# Mutations at the interface of a minibinder and a Toprim domain protein

The target was a Toprim domain-containing protein from Peribacillus.

Target sequence: MENECSDKVLIVEGVTDKRKVTQILNEKLEIICTNGTISITRLDELVDELTDKDVYILVDADESGEKLRKKLLREMPNASHLYIDRVYRQVADAPLHHLADVLSAGKIEVKRG

Starting minibinder sequence: MSRNARKILNALEQNIFYAERQIPILEAAAGLSPRLRELYRLYREMYRIASEAYERYREALARAPSEEGERRLEEVMRRLQRIMLRILDLR

Predicted structure:
Amino acid sequence: MENECSDKVLIVEGVTDKRKVTQILNEKLEIICTNGTISITRLDELVDELTDKDVYILVDADESGEKLRKKLLREMPNASHLYIDRVYRQVADAPLHHLADVLSAGKIEVKRG
Amino acid sequence: MSRNARKILNALEQNIFYAERQIPILEAAAGLSPRLRELYRLYREMYRIASEAYERYREALARAPSEEGERRLEEVMRRLQRIMLRILDLR
Repeated sequence: MENECSDKVLIVEGVTDKRKVTQILNEKLEIICTNGTISITRLDELVDELTDKDVYILVDADESGEKLRKKLLREMPNASHLYIDRVYRQVADAPLHHLADVLSAGKIEVKRG
Repeated sequence: MSRNARKILNALEQNIFYAERQIPILEAAAGLSPRLRELYRLYREMYRIASEAYERYREALARAPSEEGERRLEEVMRRLQRIMLRILDLR
């Protein structure tokens, strides 16, 4: 599974988040799931793997998501941060139109149907 | 424009988008506590820094790469990183 995709990579917390984003994407985009707490080893691996990539961070609007964002922000200062409205708390629970607006503001192509 | 400059300008645009949504909420709440007042100040500073850099460099670097311009953008991102980390600590 060594296929190089586009220059864009989206980091999300879990598989349900990835699945929901995939429903609305209109371009090839690698999506990486951290699956909860990220280890120092895994974070170092991501930094190395993603050095030349256009990185986007989209995490839940809850305590665990904020902790992950903080770790990623420290190690990847040039990444683009995307935020869902805090009323939805989780990416998986955000309406598709809201998620589409968030991704589109980040210059990620989305379906508008 | 260089790929790095495009990446930074996109990140600035995201900071602007997010900050402008938070500022009116925090303006209404800033009097409630020193923590909320500091959050308001930090989001306003994030908005100002990101907007000024975006407006100053977007078109210029799209037309012609500039080592000075890219160095300035990287400095802006390090300033914004510190502000964003402080925001996350207070929230």

All structures and binding effects described here were predicted by evaluating modelled interfaces, and none was measured.

## Contacts along helices 1 and 3

The first candidate carried three binder mutations: N to E at position 10, F to R at position 17 and L to M at position 85. Predicted binding was much weaker, and the starting design remained the incumbent. In helix 1, N10 had hydrogen-bonded to target Y56, S80 and the G106 backbone, whereas E10 kept only Y56 and placed its negative charge near target D54. R17 scarcely reached target A105, against which F17 had packed, and M85 in helix 3 lost contact with target R74. Charge repulsion and poorer packing may both have contributed.

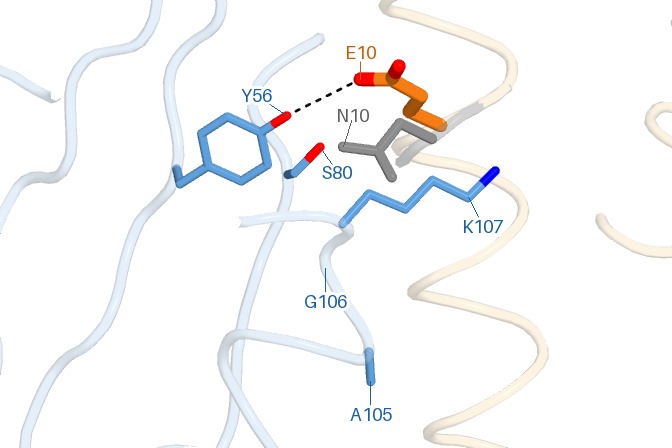
N to E at binder position 10, with the old side chain in gray, the new in orange, and target Y56, S80 and G106 among the residues in blue. Here and below, any dashes link polar atoms that lie close in one sampled model; the text counts only contacts that most of the models share.

The next candidate combined L to A at position 26, Q to N at position 81 and R to Q at position 91. The modelled interface improved, and all three were carried forward. Position 26, in helix 1, made no stable target contact in either form. In helix 3, Q81 had hydrogen-bonded to the backbone of target L73 and R74; the shorter N81 bonded to that of P77 and still packed against L73. At the binder's C-terminus, Q91 replaced a salt bridge to target E66 with a hydrogen bond and removed a positive charge near target R86. Relief of that repulsion plausibly helped, although no mutation was tested alone.

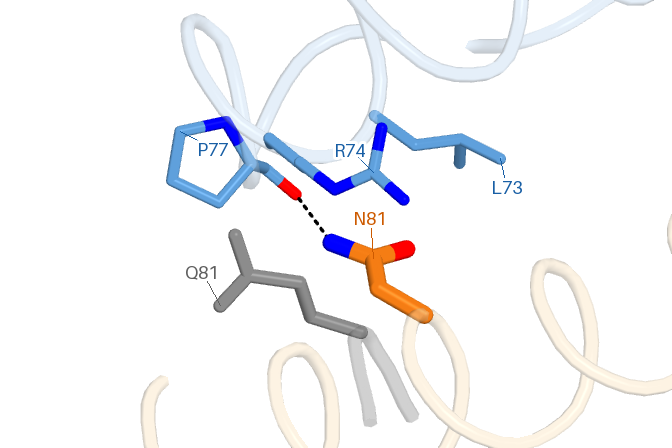
Q to N at binder position 81, beside target L73, R74 and P77.

With F to W at position 17, predicted binding was essentially unchanged, and the incumbent stayed. The larger ring reached beyond target A105 to D101 and V102, but binder I8 lost its packing on target N78, and binder Q14 its hydrogen bond to the A105 backbone. Gains and losses may have cancelled.

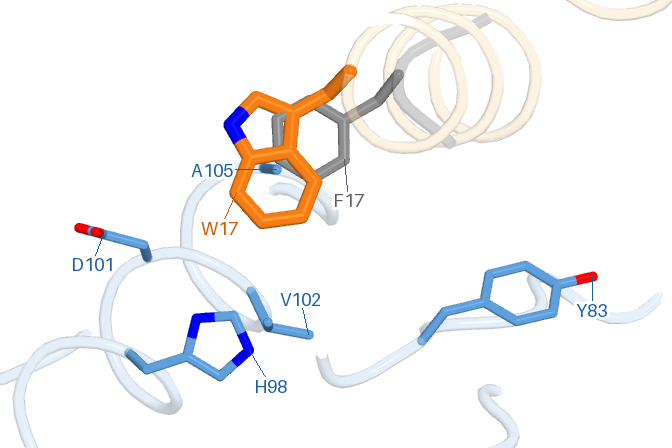
F to W at binder position 17, with target D101, V102 and A105.

Mutating A to F at position 11, in helix 1, made predicted binding far weaker, and the candidate was discarded. Alanine had lightly brushed target N78, A79 and S80. Phenylalanine only grazed A79, while binder R3 and I8 lost their packing on target D7 and N78. The ring probably lacked room and shifted the helix.

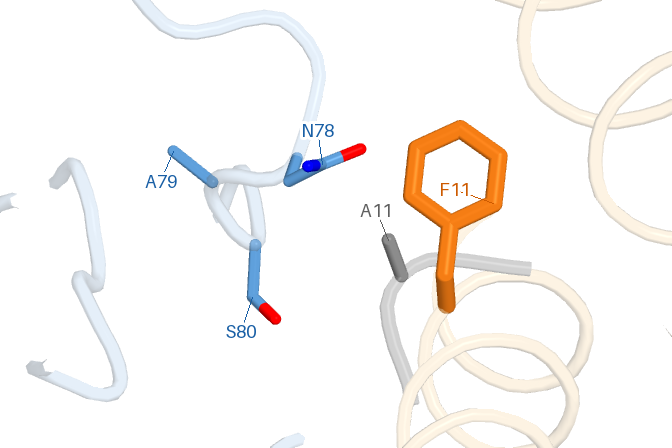
A to F at binder position 11, near target N78, A79 and S80.

The candidate with Y to E at position 18 scored above the incumbent and replaced it. Both side chains packed from helix 1 against target Y83, so an aromatic partner appeared unnecessary there. Binder R21 lost a salt bridge to target D85, and binder Q91 its packing on target R86. These contacts did not explain the gain.

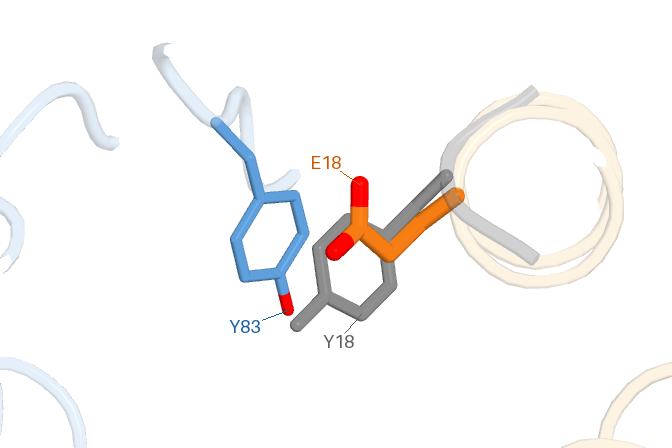
Y to E at binder position 18, next to target Y83.

After L to V at position 88, the modelled interface deteriorated sharply, and leucine was retained. From helix 3, L88 had packed against target E66, R69 and K70, whose side chains offer nonpolar stems beneath their charged tips. Valine no longer reached R69, and binder N81 lost its packing on target L73. The shorter residue probably left this surface poorly covered.

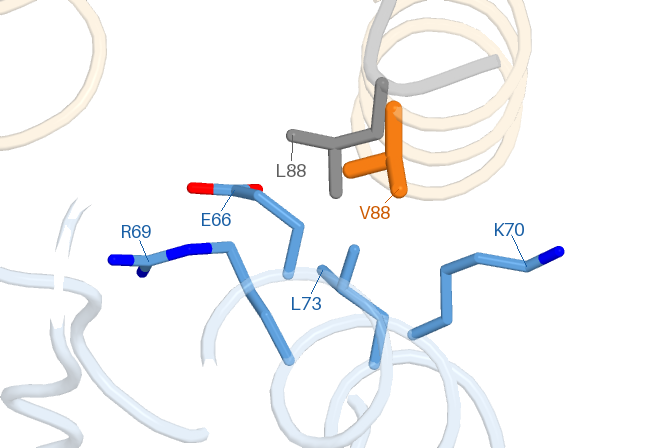
L to V at binder position 88, facing target E66, R69, K70 and L73.

Another candidate combined K to N at position 7, M to Q at position 77 and M to L at position 84. It scored far below the incumbent and was set aside. In helix 1, N7 added a hydrogen bond to the packing lysine had made on target D54. In helix 3, Q77 packed against target N78, which methionine had only skimmed, while L84 kept target L73 but lost Y83. Methionine's longer reach at position 84 may have mattered, but its role was not isolated.

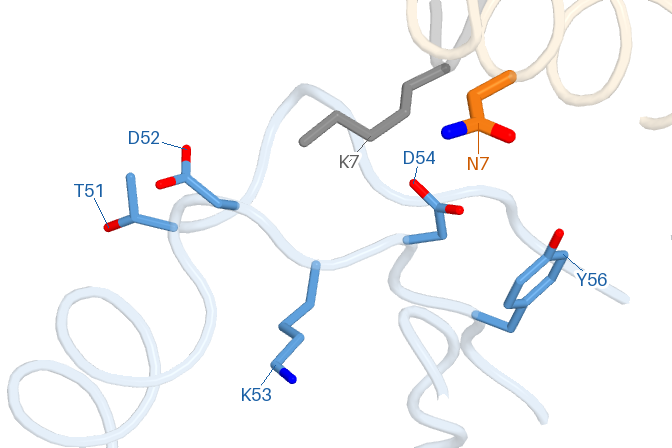
K to N at binder position 7, with target D52, K53 and D54.

## Helix 3 against the target helix

Predicted affinity increased with L to I at position 85, and this candidate became the incumbent. Isoleucine packed against target K70, L73 and R74, as leucine had, and binder N10 regained a hydrogen bond to the target G106 backbone. Branching closer to the main chain may have seated the helix better, although the unchanged partners left the cause uncertain.

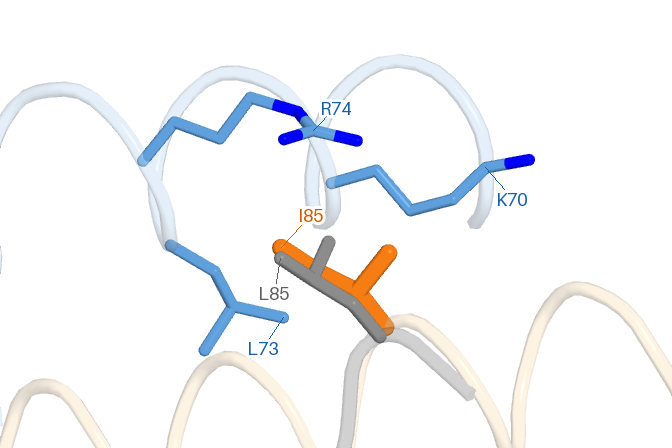
L to I at binder position 85, against target K70, L73 and R74.

With N to L at position 81, predicted binding was greatly reduced, so asparagine stayed. N81 had been hydrogen-bonding to the backbone of target L73 and P77, whereas leucine could only pack against L73. Binder M84 also lost contact with target Y83, and new polar contacts in helix 1 did not compensate. The exposed backbone at the end of the target helix apparently favored a polar partner.

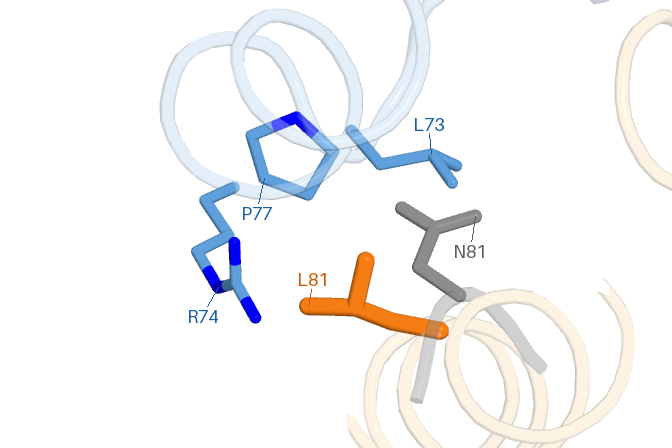
N to L at binder position 81, beside target L73, R74 and P77.

## Charged residues and the helix 1 face

One candidate brought together K to M at position 7, E to A at position 18 and D to Q at position 89. It scored far below the incumbent and was dropped. In the incumbent, K7 packed on target D54, E18 on target Y83, and D89 in helix 3 formed a salt bridge with target K70. Neutral Q89 could not supply that charge pairing, but no reliable binding arrangement emerged, so the loss could not be traced to any one mutation.

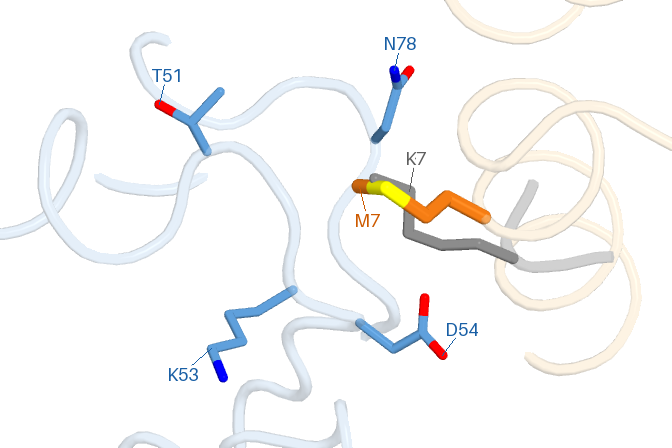
K to M at binder position 7, with target K53, D54 and N78.

Changing E to N at position 18 left predicted binding about level, and glutamate was kept. Asparagine also packed against target Y83. Because a neutral amide served as well, the earlier gain over tyrosine was unlikely to have depended on negative charge.

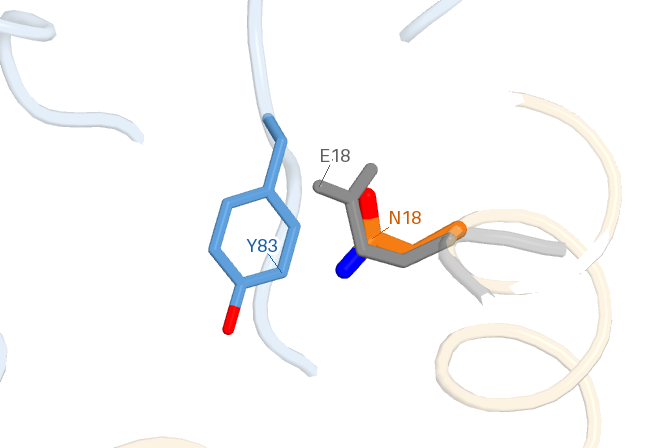
E to N at binder position 18, next to target Y83.

The candidate with F to L at position 17 scored on a par with the incumbent and was not adopted. Leucine made only glancing contact with target A105, where phenylalanine had packed. Together with the tryptophan result, this suggested that hydrophobic size mattered little here.

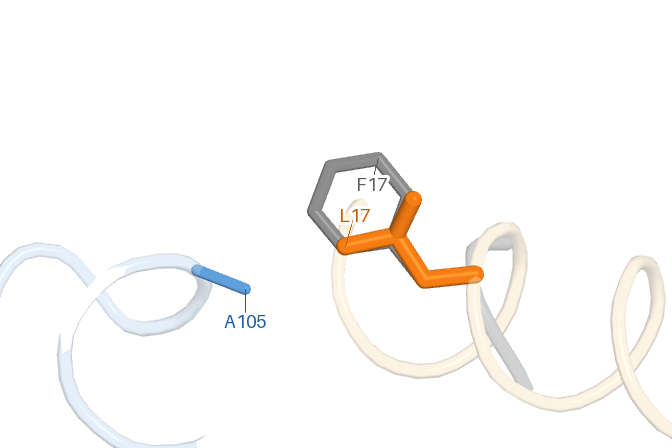
F to L at binder position 17, near target A105.

For K to R at position 7, predicted affinity hardly moved, and lysine remained. Arginine added a salt bridge to target D54 and hydrogen bonds to the backbone of D52 and K53. However, binder N10 lost its bond to target G106, and binder A11 its packing on target S80, perhaps offsetting the gains.

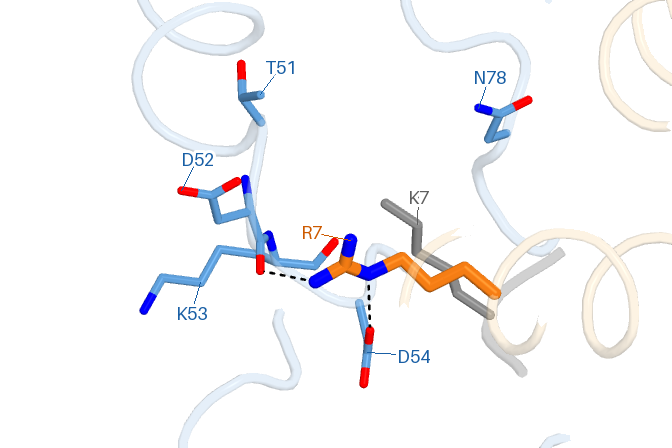
K to R at binder position 7, with target D52, K53 and D54.

The modelled interface deteriorated markedly with A to L at position 11, and alanine was retained. In this incumbent, A11 packed against target S80 and made a backbone hydrogen bond to it. Leucine packed on N78 and S80 but lacked that bond, and binder R3, I8 and N10 lost contacts with target D7, N78 and Y56, respectively. Like phenylalanine, it seemed too bulky.

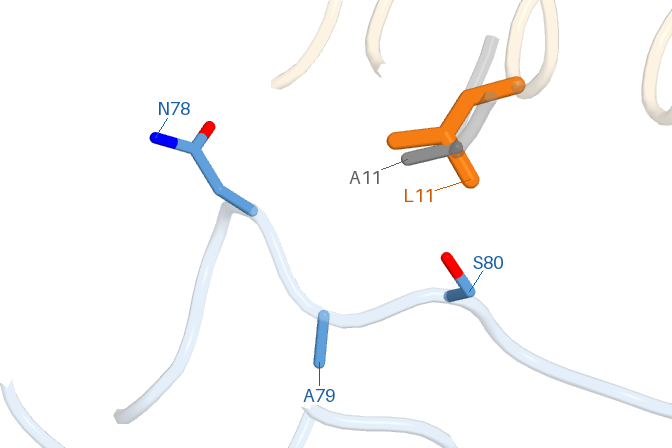
A to L at binder position 11, near target N78, A79 and S80.

A to R at position 11 also gave much weaker predicted binding and was rejected. Arginine hydrogen-bonded to the backbone of target P77 and N78, yet binder I8 lost its packing on N78, and binder N10 its bonds to target Y56 and G106. Aromatic, aliphatic and charged replacements had all fared badly, pointing to size as the constraint.

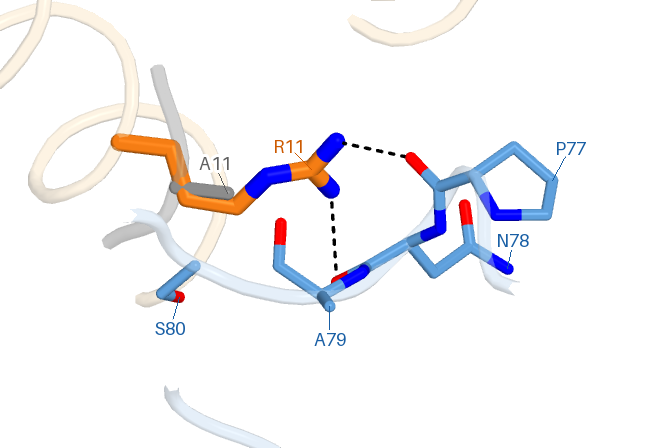
A to R at binder position 11, with target P77, N78, A79 and S80.

## The patch around target L73

Predicted affinity decreased steeply with I to H at position 85, and the incumbent stood. Isoleucine had packed against target K70, L73 and R74, but histidine retained only K70. A flat, more polar ring was probably ill suited to a surface formed by leucine and the nonpolar stems of two basic residues.

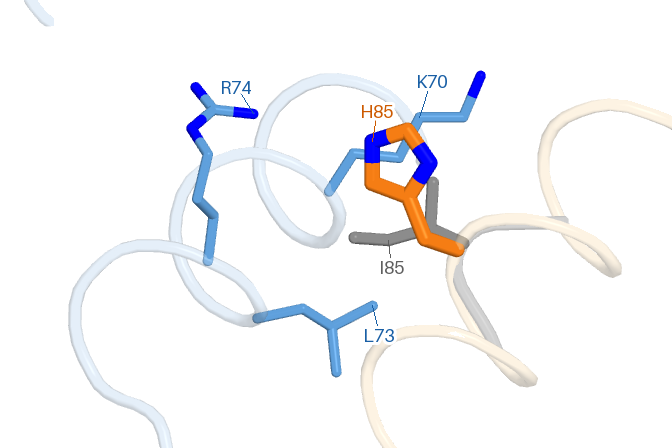
I to H at binder position 85, facing target K70, L73 and R74.

## What the predictions favored

The best design carried Y to E at position 18, L to A at position 26, Q to N at position 81, L to I at position 85 and R to Q at position 91. It scored far above the starting design, and its interface was predicted with confidence.

Final sequence: MSRNARKILNALEQNIFEAERQIPIAEAAAGLSPRLRELYRLYREMYRIASEAYERYREALARAPSEEGERRLEEVMRRLNRIMIRILDLQ

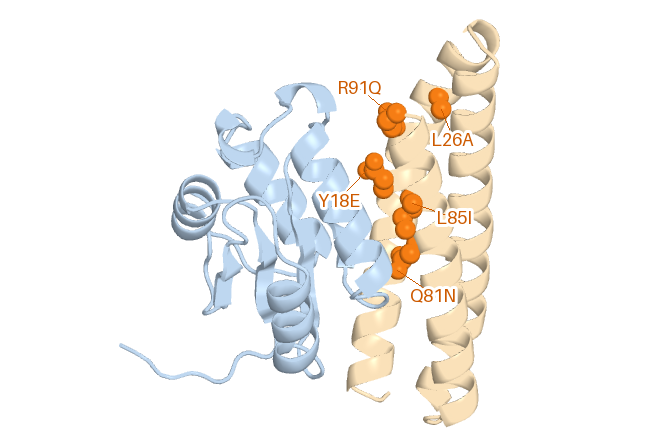
The final complex, with the target in pale blue, the binder in pale orange and the side chains that differ from the start as orange spheres.

On binder helix 3, the predictions favored aliphatic packing against the target surface from E66 to R74, with isoleucine at position 85 and leucine at 88, alongside a small polar amide at 81 to meet the target backbone. M84 packing and the salt bridge from binder D89 to target K70 persisted, although neither was tested alone.

On helix 1, they favored alanine at position 11, close against target S80, flanked by the polar contacts of binder R3, N10, E13 and Q14. Position 7 accepted lysine or arginine, position 17 accepted hydrophobic residues of varied size, and position 18 favored a polar residue smaller than tyrosine.

The clearest features to avoid were bulk at position 11, a nonpolar residue at 81, histidine at 85 and a shortened side chain at 88. Combined mutations also argued, less firmly, against placing like charges near target D54 or R86.